# Mutations in a minibinder against a bacterial Lcl C-terminal domain-containing protein

The binder covered a surface made of several target loops and the adjoining strands, where aromatic and aliphatic side chains lay among basic and polar ones. The target was a bacterial Lcl C-terminal domain-containing protein, and the binder was a 70-residue minibinder. Every structure and every conclusion about binding here came from computational prediction, not from measurement.

Target sequence: MKTSIFLTLVFLSSLADAQICNPHIVDNWKNSRYDNNLDGTVTDKQTKLMWKRCAEGLEGVGCSIGGTPEVVWKKALELAEISKFAGYNDWRLPNIKELASLVKRNCYLPSINKESFPEMSQGFFWSSSPGFYRPHHIYDHQSLQLSFASGRERKKIRNSKLGGGLALLVRLGQ

Starting binder sequence: MEEEFKKLLKKKTFVKLADDDEEELDLKKVKLENVLAGKKTTKKGEKVYAFAITDENGERHVLLIKIDEV

Modelled complex:
Amino acid sequence: MKTSIFLTLVFLSSLADAQICNPHIVDNWKNSRYDNNLDGTVTDKQTKLMWKRCAEGLEGVGCSIGGTPEVVWKKALELAEISKFAGYNDWRLPNIKELASLVKRNCYLPSINKESFPEMSQGFFWSSSPGFYRPHHIYDHQSLQLSFASGRERKKIRNSKLGGGLALLVRLGQ
Amino acid sequence: MEEEFKKLLKKKTFVKLADDDEEELDLKKVKLENVLAGKKTTKKGEKVYAFAITDENGERHVLLIKIDEV
């Protein structure tokens, strides 16, 4: 018989501070990797990608204004397609590899550079990458998501009534 | 912080992940050498242990446990 003592869970949204970092892992995500363009965008010099600093729904220098509603996958794609942020019209939803390139592998909570991406949500972000097709569920298509709490990837049903995901926008930095 | 994780093992074998409340981690499968731990404070002032874990498959997990429950 499995015996468990119920423990009160603490949600990520309740945390006030500080990453947990492993000093024995090389930090390839230092502040010097990123250029703050001072228009709400940041350029990753290693990948040449330009990112919107704030998750969709947030704005301001510290990404402290607004909110980050979860949306279904199609809505996340639409947010990128219609965006004219910072005067650019070629925003898109990142693929899973592009999201993973932001994961600061030496740290958790968040697993991303905090100076370049202030107050980045630690929930799951949609990617444009499809998950596997379920052969017996023609209506249950999945796409990949990534969490900046840990860098975990998961599959999520694209049009779930039980929630969706967050969105972060990317473009080529030329 | 290894001692705090050992205390948790005495009380629980399965815990929910901090970033995915529908998933659980089997603590018996976690090697102590793959655990980072830290203290964090919630916005309400509650103190918690945060355990950052890499499992045997290389997957990354985060747990948040109230200090008084360890």
């Amino acid at each position: 018989m499995k015996t468990s003592i119920f423990l009160t869970l603490v949600f990520l949204s309740s945390l006030a501070d500080a990453q947990i970092c492993n000093p024995h892992i090389v930090d390839n995500w230092k502040n010097s990797r990123y250029d703050n363009n001072l228009d709400g965008t940041v350029t990753d010099k290693q990948t040449k990608l330009m990112w919107k600093r704030c998750a969709e729904g947030l704005e301001g220098v510290g990404c402290s204004i607004g909110g980050t509603p979860e949306v279904v996958w199609k809505k996340a794609l639409e947010l990128a397609e219609i965006s004219k942020f910072a005067g650019y019209n070629d925003w898109r939803l990142p693929n899973i590899k592009e999201l993973a390139s932001l994961v600061k592998r030496n740290c958790y909570l968040p697993s991303i550079n905090k100076e370049s991406f202030p107050e980045m949500s630690q929930g799951f972000f949609w990617s444009s990458s499809p998950g596997f097709y379920r052969p017996h569920h023609i209506y249950d298509h999945q796409s990949l998501q990534l969490s900046f709490a840990s860098g975990r990837e998961r599959k999520k049903i694209r049009n779930s009534k039980l929630g969706g995901g967050l969105a972060l926008l990317v473009r080529l930095g030329q | 912080m290894e001692e705090e994780f050992k205390k948790l093992l005495k009380k629980k074998t399965f815990v929910k992940l901090a970033d995915d409340d529908e998933e659980e981690l089997d603590l018996k499968k976690v090697k102590l050498e793959n655990v980072l731990a830290g203290k964090k404070t919630t916005k309400k002032g509650e103190k918690v242990y945060a355990f950052a874990i890499t499992d045997e498959n290389g997957e990354r997990h985060v747990l948040l446990i109230k200090i008084d429950e360890v």

All mutations were made in the binder. Each mutant was built from, and compared with, the best design at that point, called the parent sequence.

## Glu23 to Asp, Arg60 to Lys and Lys66 to Met

Arg60, in the binder's fifth strand, lay against target Arg105, Tyr108 and Ser150. It hydrogen-bonded to Ser111 and to the backbone of Arg105, Cys107 and Ser150. The binder's loop residue Glu23 grazed target Arg152, and Lys66 had no lasting contact.

The mutant was far less likely to bind, by the model, and was dropped. It could not be placed reliably on the target. Lysine keeps arginine's charge but has fewer hydrogen-bond donors, which may have mattered, although the three mutations were not separated.

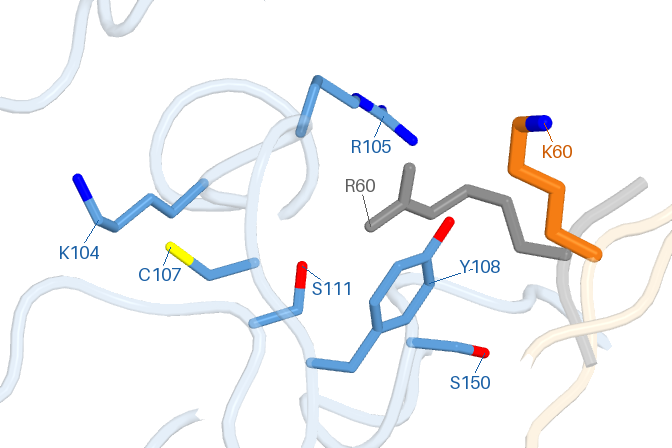
Arg60 to Lys near target Arg105, Cys107, Tyr108, Ser111 and Ser150, with the old side chain gray, the new one orange and target residues blue. Throughout, dashed lines are the polar contacts of just the one model drawn; a bond that most other predictions lack is treated as absent in the text.

## Ala52 to Leu and Glu69 to Pro

Ala52, in the binder's fourth strand, rested against target Tyr108, while the C-terminal loop residue Glu69 touched target Leu7.

Predicted binding was essentially unchanged, so the parent sequence stayed. Leu52 still met Tyr108, and Pro69 lost the Leu7 contact. Small gains and losses elsewhere may have offset each other.

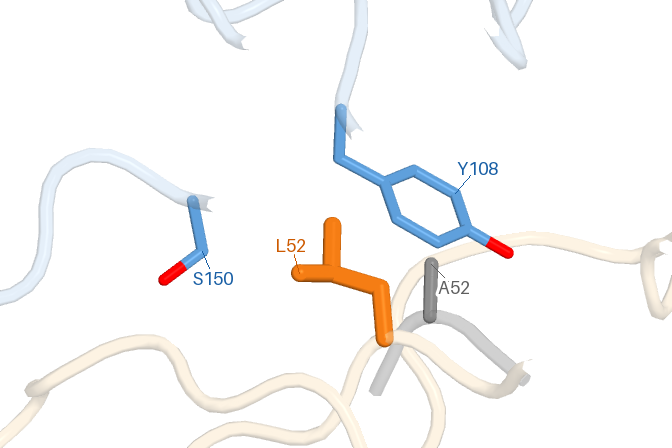
Ala52 to Leu beside target Tyr108 and Ser150.

## Lys11 to Met, Ala18 to Gly and Glu24 to Ala

These residues lay in the binder's helix, a loop and the second strand, respectively. None made a persistent contact with the target.

The predicted effect was strongly negative, and the mutant was set aside. No dependable binding arrangement emerged, which the old contacts did not explain. Glycine might have loosened the loop carrying the binder's interface residues Leu17, Asp19 and Asp20.

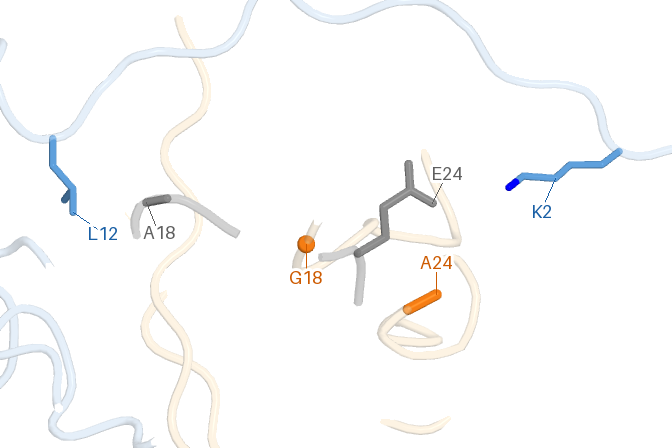
Ala18 to Gly and Glu24 to Ala, superposed on the parent complex, with target Lys2 and Leu12.

## Asp21 to Pro

Asp21 followed Asp19 and Asp20 in the same binder loop but did not itself engage the target.

This mutant was predicted to bind more tightly and became the parent sequence. Pro21 also stayed clear of the target, and binder Asp19 lost its salt bridge with target Arg152, so the contacts did not account for the gain. Proline restricts the backbone and may have steadied the loop.

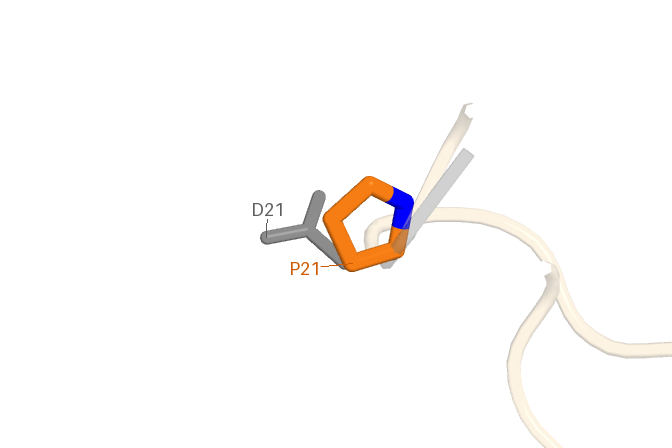
Asp21 to Pro, with no target residue close enough to be drawn.

## Asp20 to Asn

The binder's loop residue Asp20 lay against target Phe124 and Arg154 and formed salt bridges with Arg152 and Arg154.

Predicted binding was weaker, and Asp20 was retained. Asn20 only brushed those target residues. Binder Asp19 and Glu23 paired with Arg152 instead, while Leu17 lost it and Asp19 lost target Ser147. Because asparagine is close to aspartate in size but neutral, the arginines probably favored a negative charge here.

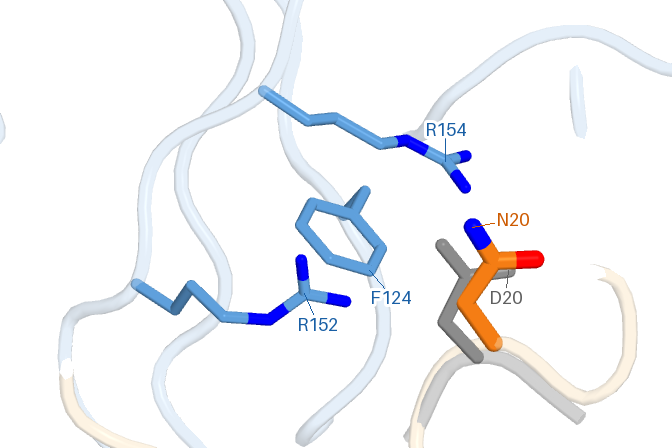
Asp20 to Asn with target Phe124, Arg152 and Arg154, the parent binder superposed on the mutant complex.

## Asp20 to Gln, Leu36 to Met and Ala52 to Phe

Asp20 paired with target Arg152 and Arg154. In the binder's sheet, Leu36 contacted target Ile20, Asn22 and Tyr108, and Ala52 also met Tyr108.

Together, the mutations were predicted to weaken binding greatly and were discarded. The model found no trustworthy complex. Removing the charge at position 20 probably contributed, and phenylalanine may have crowded Tyr108, but neither effect was isolated.

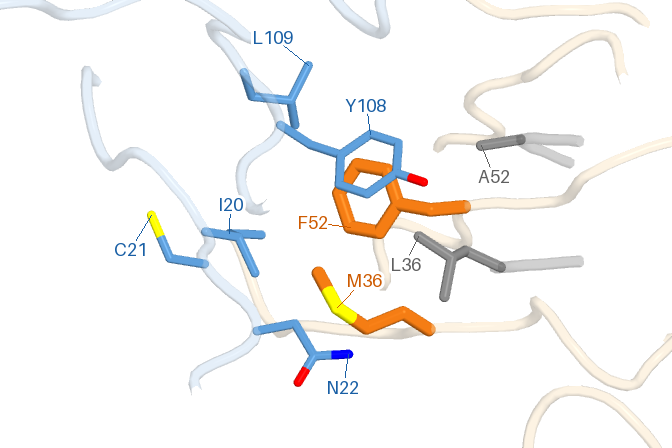
Leu36 to Met and Ala52 to Phe near target Ile20, Asn22, Tyr108 and Leu109.

## Asp20 to Ser, Ala50 to Arg and Leu64 to Met

Asp20 made the same salt bridges. Two binder strand residues touched the target lightly: Ala50 at Ile20 and Leu109, and Leu64 at Leu109.

By the model, this mutant was much less likely to bind, and it was not kept. Its placement on the target was uncertain. Serine again removed the negative charge, and a large, charged arginine may have suited the nonpolar patch poorly.

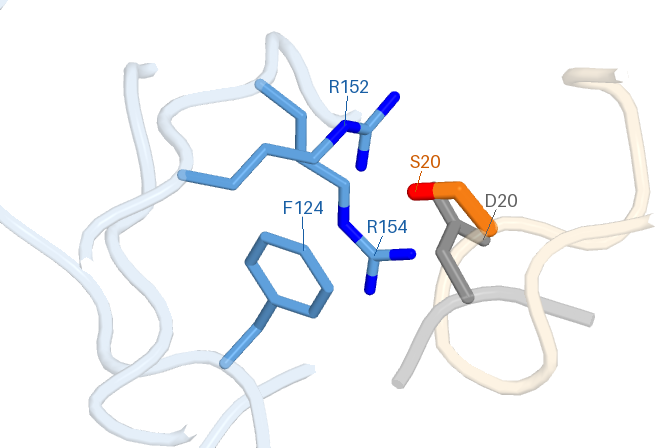
Asp20 to Ser, superposed on the parent complex, with target Phe124, Arg152 and Arg154.

## Phe14 to Lys, Ala18 to Ser and Lys40 to Arg

Lys40, in the binder's third strand, lay against target Leu109. Phe14, in the first strand, and the loop residue Ala18 had no regular target contacts.

The mutant was predicted to bind more weakly, leaving the parent sequence in place. Arg40 hydrogen-bonded to the backbone of target Asp17, Ala18 and Gln19, Ser18 grazed target Leu12, and Lys14 made no contact. Meanwhile, binder Leu17 lost target Arg152, and binder Asp19 lost Phe124 and Ser147. Disturbance of this binder loop may have outweighed the new bonds, though no single mutation could be blamed.

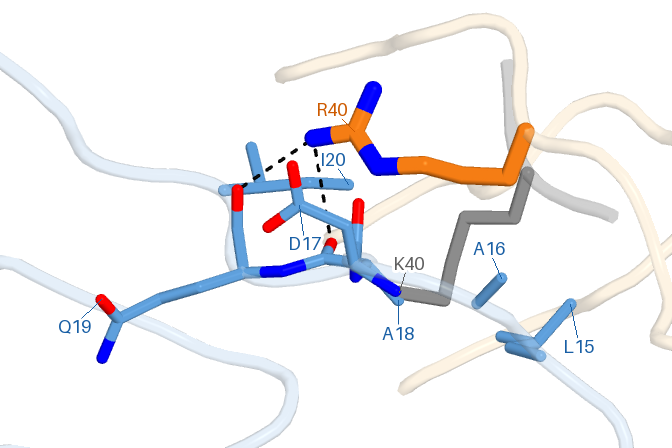
Lys40 to Arg beside target Leu15 through Ile20, the parent binder superposed on the mutant complex.

## Leu64 to Phe and Val70 to Ile

Leu64, in the binder's fifth strand, only just reached target Leu109. The terminal Val70 had no consistent contact.

The predicted effect was positive, and both mutations were carried forward. Phe64 settled against Leu109, Ile70 remained free of the target, and the binder shifted position. The larger ring plausibly filled a nonpolar gap, although it was not tested alone.

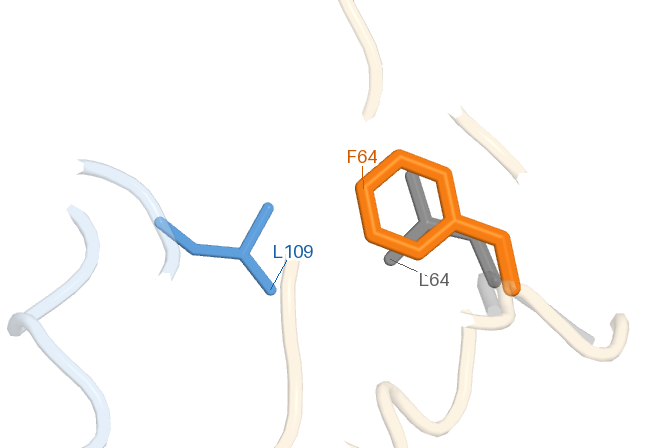
Leu64 to Phe beside target Leu109.

## Arg60 to His

Binder Arg60 hydrogen-bonded to target Ser111 and the backbone of Arg105, Cys107 and Ser150, despite the nearby positive charge of Arg105.

Predicted binding was far weaker, so arginine stayed. His60 touched Tyr108 and Ser150 and hydrogen-bonded to Tyr108, but the original bonds were gone. The site appeared to need arginine's combination of reach and multiple donors, a reading that also fitted the earlier mutant containing Lys60.

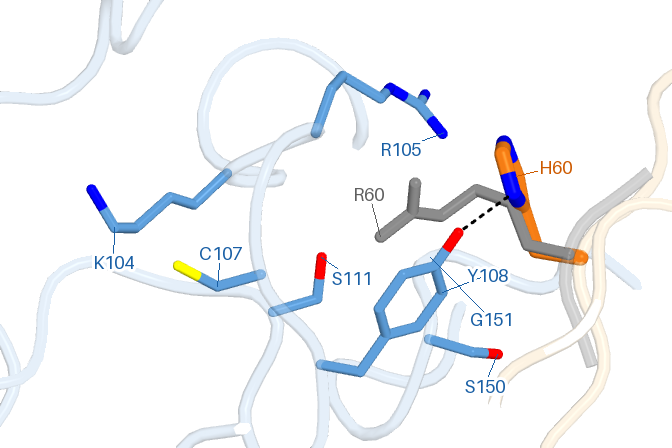
Arg60 to His among target Arg105, Cys107, Tyr108, Ser111 and Ser150.

## Asp19 to Ile and Lys40 to Tyr

Binder Asp19 lay against target Phe124 and Ala149 and hydrogen-bonded to Ser147 and Ser150. Lys40 contacted target Asp17 and Leu109 and bonded to the backbone of Ala18 and Leu109.

This pair was predicted to weaken binding substantially and was rejected. Ile19 kept the nonpolar contacts but could not bond to the serines, and Tyr40 lay against target Leu15, Ala18 and Ile20. The binder moved, and its Leu36 lost target Ile20 and Asn22. Lost hydrogen bonds at either mutated position could have been responsible.

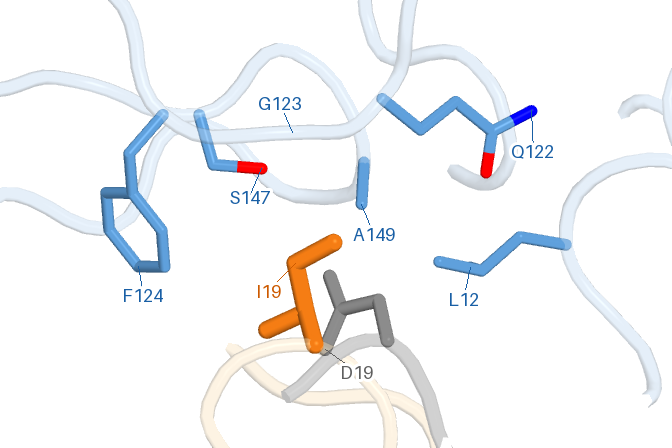
Asp19 to Ile near target Phe124, Ser147 and Ala149, the parent binder superposed on the mutant complex.

## Lys40 to Arg, Leu63 to Ile and Lys66 to Leu

Lys40 again lay between target Asp17 and Leu109. Leu63 and Lys66, in the binder's fifth strand, did not engage the target.

Predicted binding was stronger, and the mutant became the parent sequence. Arg40 formed a salt bridge with target Asp17 and kept the backbone bond to Leu109, while Ile63 and Leu66 gained no contacts. The salt bridge was a plausible cause. However, Arg40 had also appeared in a mutant predicted to bind more weakly, so the accompanying mutations or the changed parent probably mattered.

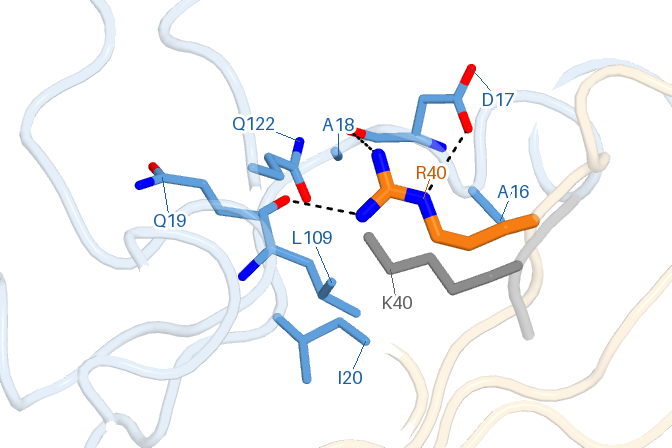
Lys40 to Arg with target Ala16 through Ile20, Leu109 and Gln122.

## Val30 to Ile, Ala37 to Ile and Ile65 to Val

Ala37, in the binder's third strand, brushed target Ile20. Val30, in a loop, and Ile65, in the fifth strand, made no sustained contact.

The mutant was less likely to bind, by the model, and was dropped. None of the new residues held a target contact, and binder Asp19 lost its hydrogen bond to target Ser150. Altered packing within the binder might have contributed, but the contacts explained little.

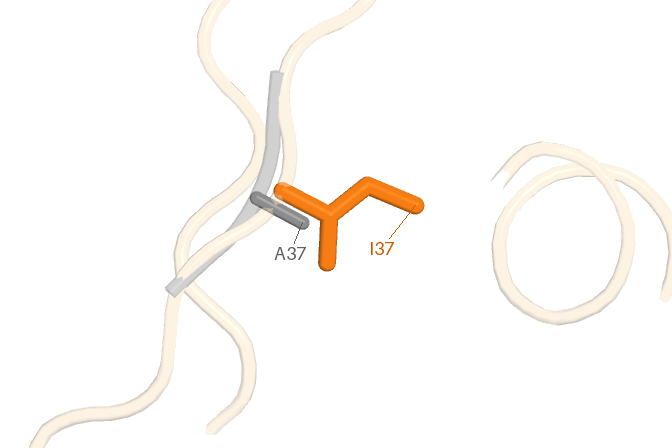
Ala37 to Ile, with no target residue near enough to be drawn.

## Val30 to Ile, Ala37 to Ile and Thr54 to Ile

Val30 and Ala37 were as just described. Thr54, in the binder's fourth strand, hydrogen-bonded to target Tyr108.

The predicted effect was negative, and the parent sequence was kept. Ile54, lacking a hydroxyl, only skimmed Tyr108, and Ile30 and Ile37 again made no contact. The lost bond may have mattered, but the mutations shared with the preceding mutant were equally plausible causes.

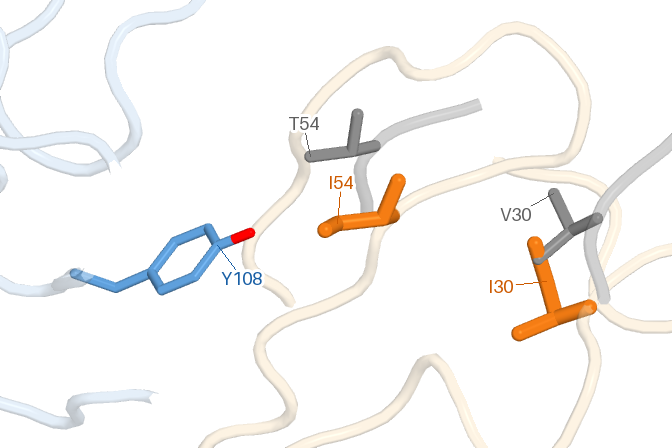
Thr54 to Ile and Val30 to Ile, shown with target Tyr108.

## Glu2 to Lys and Lys6 to Leu

Both residues lay in the binder's helix, without stable target contacts.

The mutations had no appreciable predicted effect and were not adopted. Lys2 and Leu6 likewise made no contact, which probably explained the tolerance.

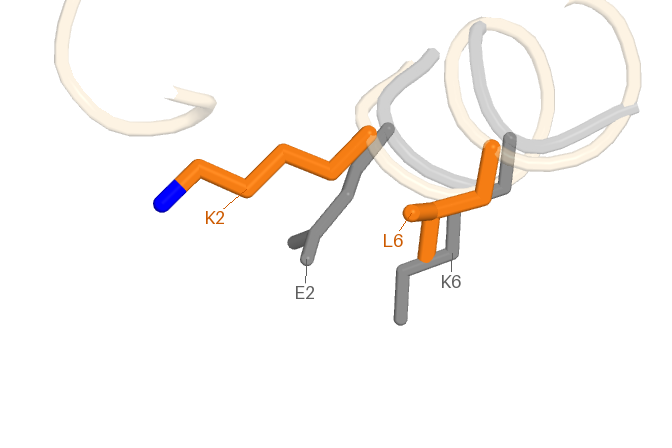
Glu2 to Lys and Lys6 to Leu, with no target residue close enough to be drawn.

## Arg40 to Gly

Binder Arg40 linked target Asp17, through a salt bridge, with Leu109, through packing and a backbone hydrogen bond.

The mutant was predicted to bind much more weakly, and Arg40 was retained. Gly40 made only glancing contact with target Leu15, Asp17 and Ala18, and the binder shifted toward new contacts near the target's N-terminus. A long, basic side chain apparently anchored this edge, although glycine may also have destabilized the strand.

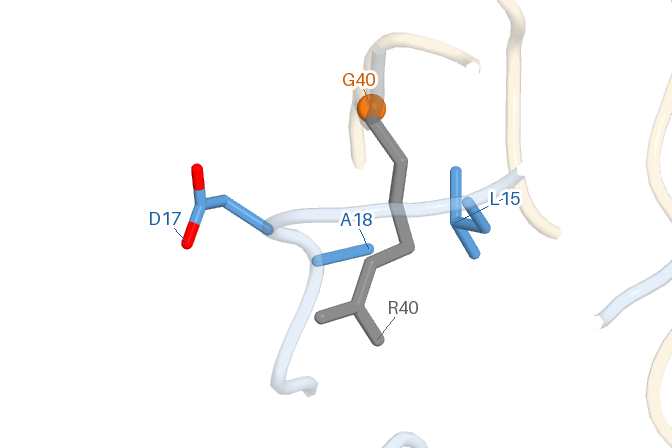
Arg40 to Gly near target Leu15, Asp17 and Ala18, the parent binder superposed on the mutant complex.

## The resulting design

The best design carried Asp21 to Pro, Lys40 to Arg, Leu63 to Ile, Leu64 to Phe, Lys66 to Leu and Val70 to Ile. It was predicted to bind much more tightly than the starting design, and its interface was modelled with confidence.

Final binder sequence: MEEEFKKLLKKKTFVKLADDPEEELDLKKVKLENVLAGKRTTKKGEKVYAFAITDENGERHVIFILIDEI

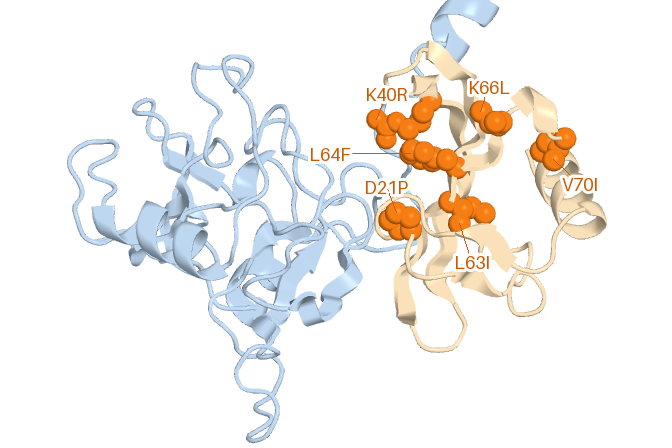
The final complex, with the target pale blue, the binder pale orange and side chains that differ from the start as orange spheres.

## What the predictions favored at this surface

The predictions favored long, basic side chains at binder positions 60 and 40. Arg60 bonded to the backbone of target Arg105, Cys107 and Ser150, and Arg40 joined target Asp17 to Leu109. They also favored an acidic binder loop, with Asp20 facing target Arg152 and Arg154, Asp19 bonding to Ser147 and Ser150, and Leu17 against Arg152. Proline at position 21 helped without touching the target.

Target Tyr108 and Leu109 were covered by the binder's largely nonpolar sheet face of Leu36, Ala52, Val62 and Phe64, with Thr54 and the Ile53 backbone bonding to Tyr108. Evidence for these positions, and for Asp19, came only from contacts and combined mutations.

The clearest changes to avoid, according to the predictions, were neutralizing Asp20, shortening Arg60 and removing the side chain at position 40. Mutants altering binder Ala18, or Val30 together with Ala37, also had weaker predicted binding, so residues with little target contact could not be assumed safe to change.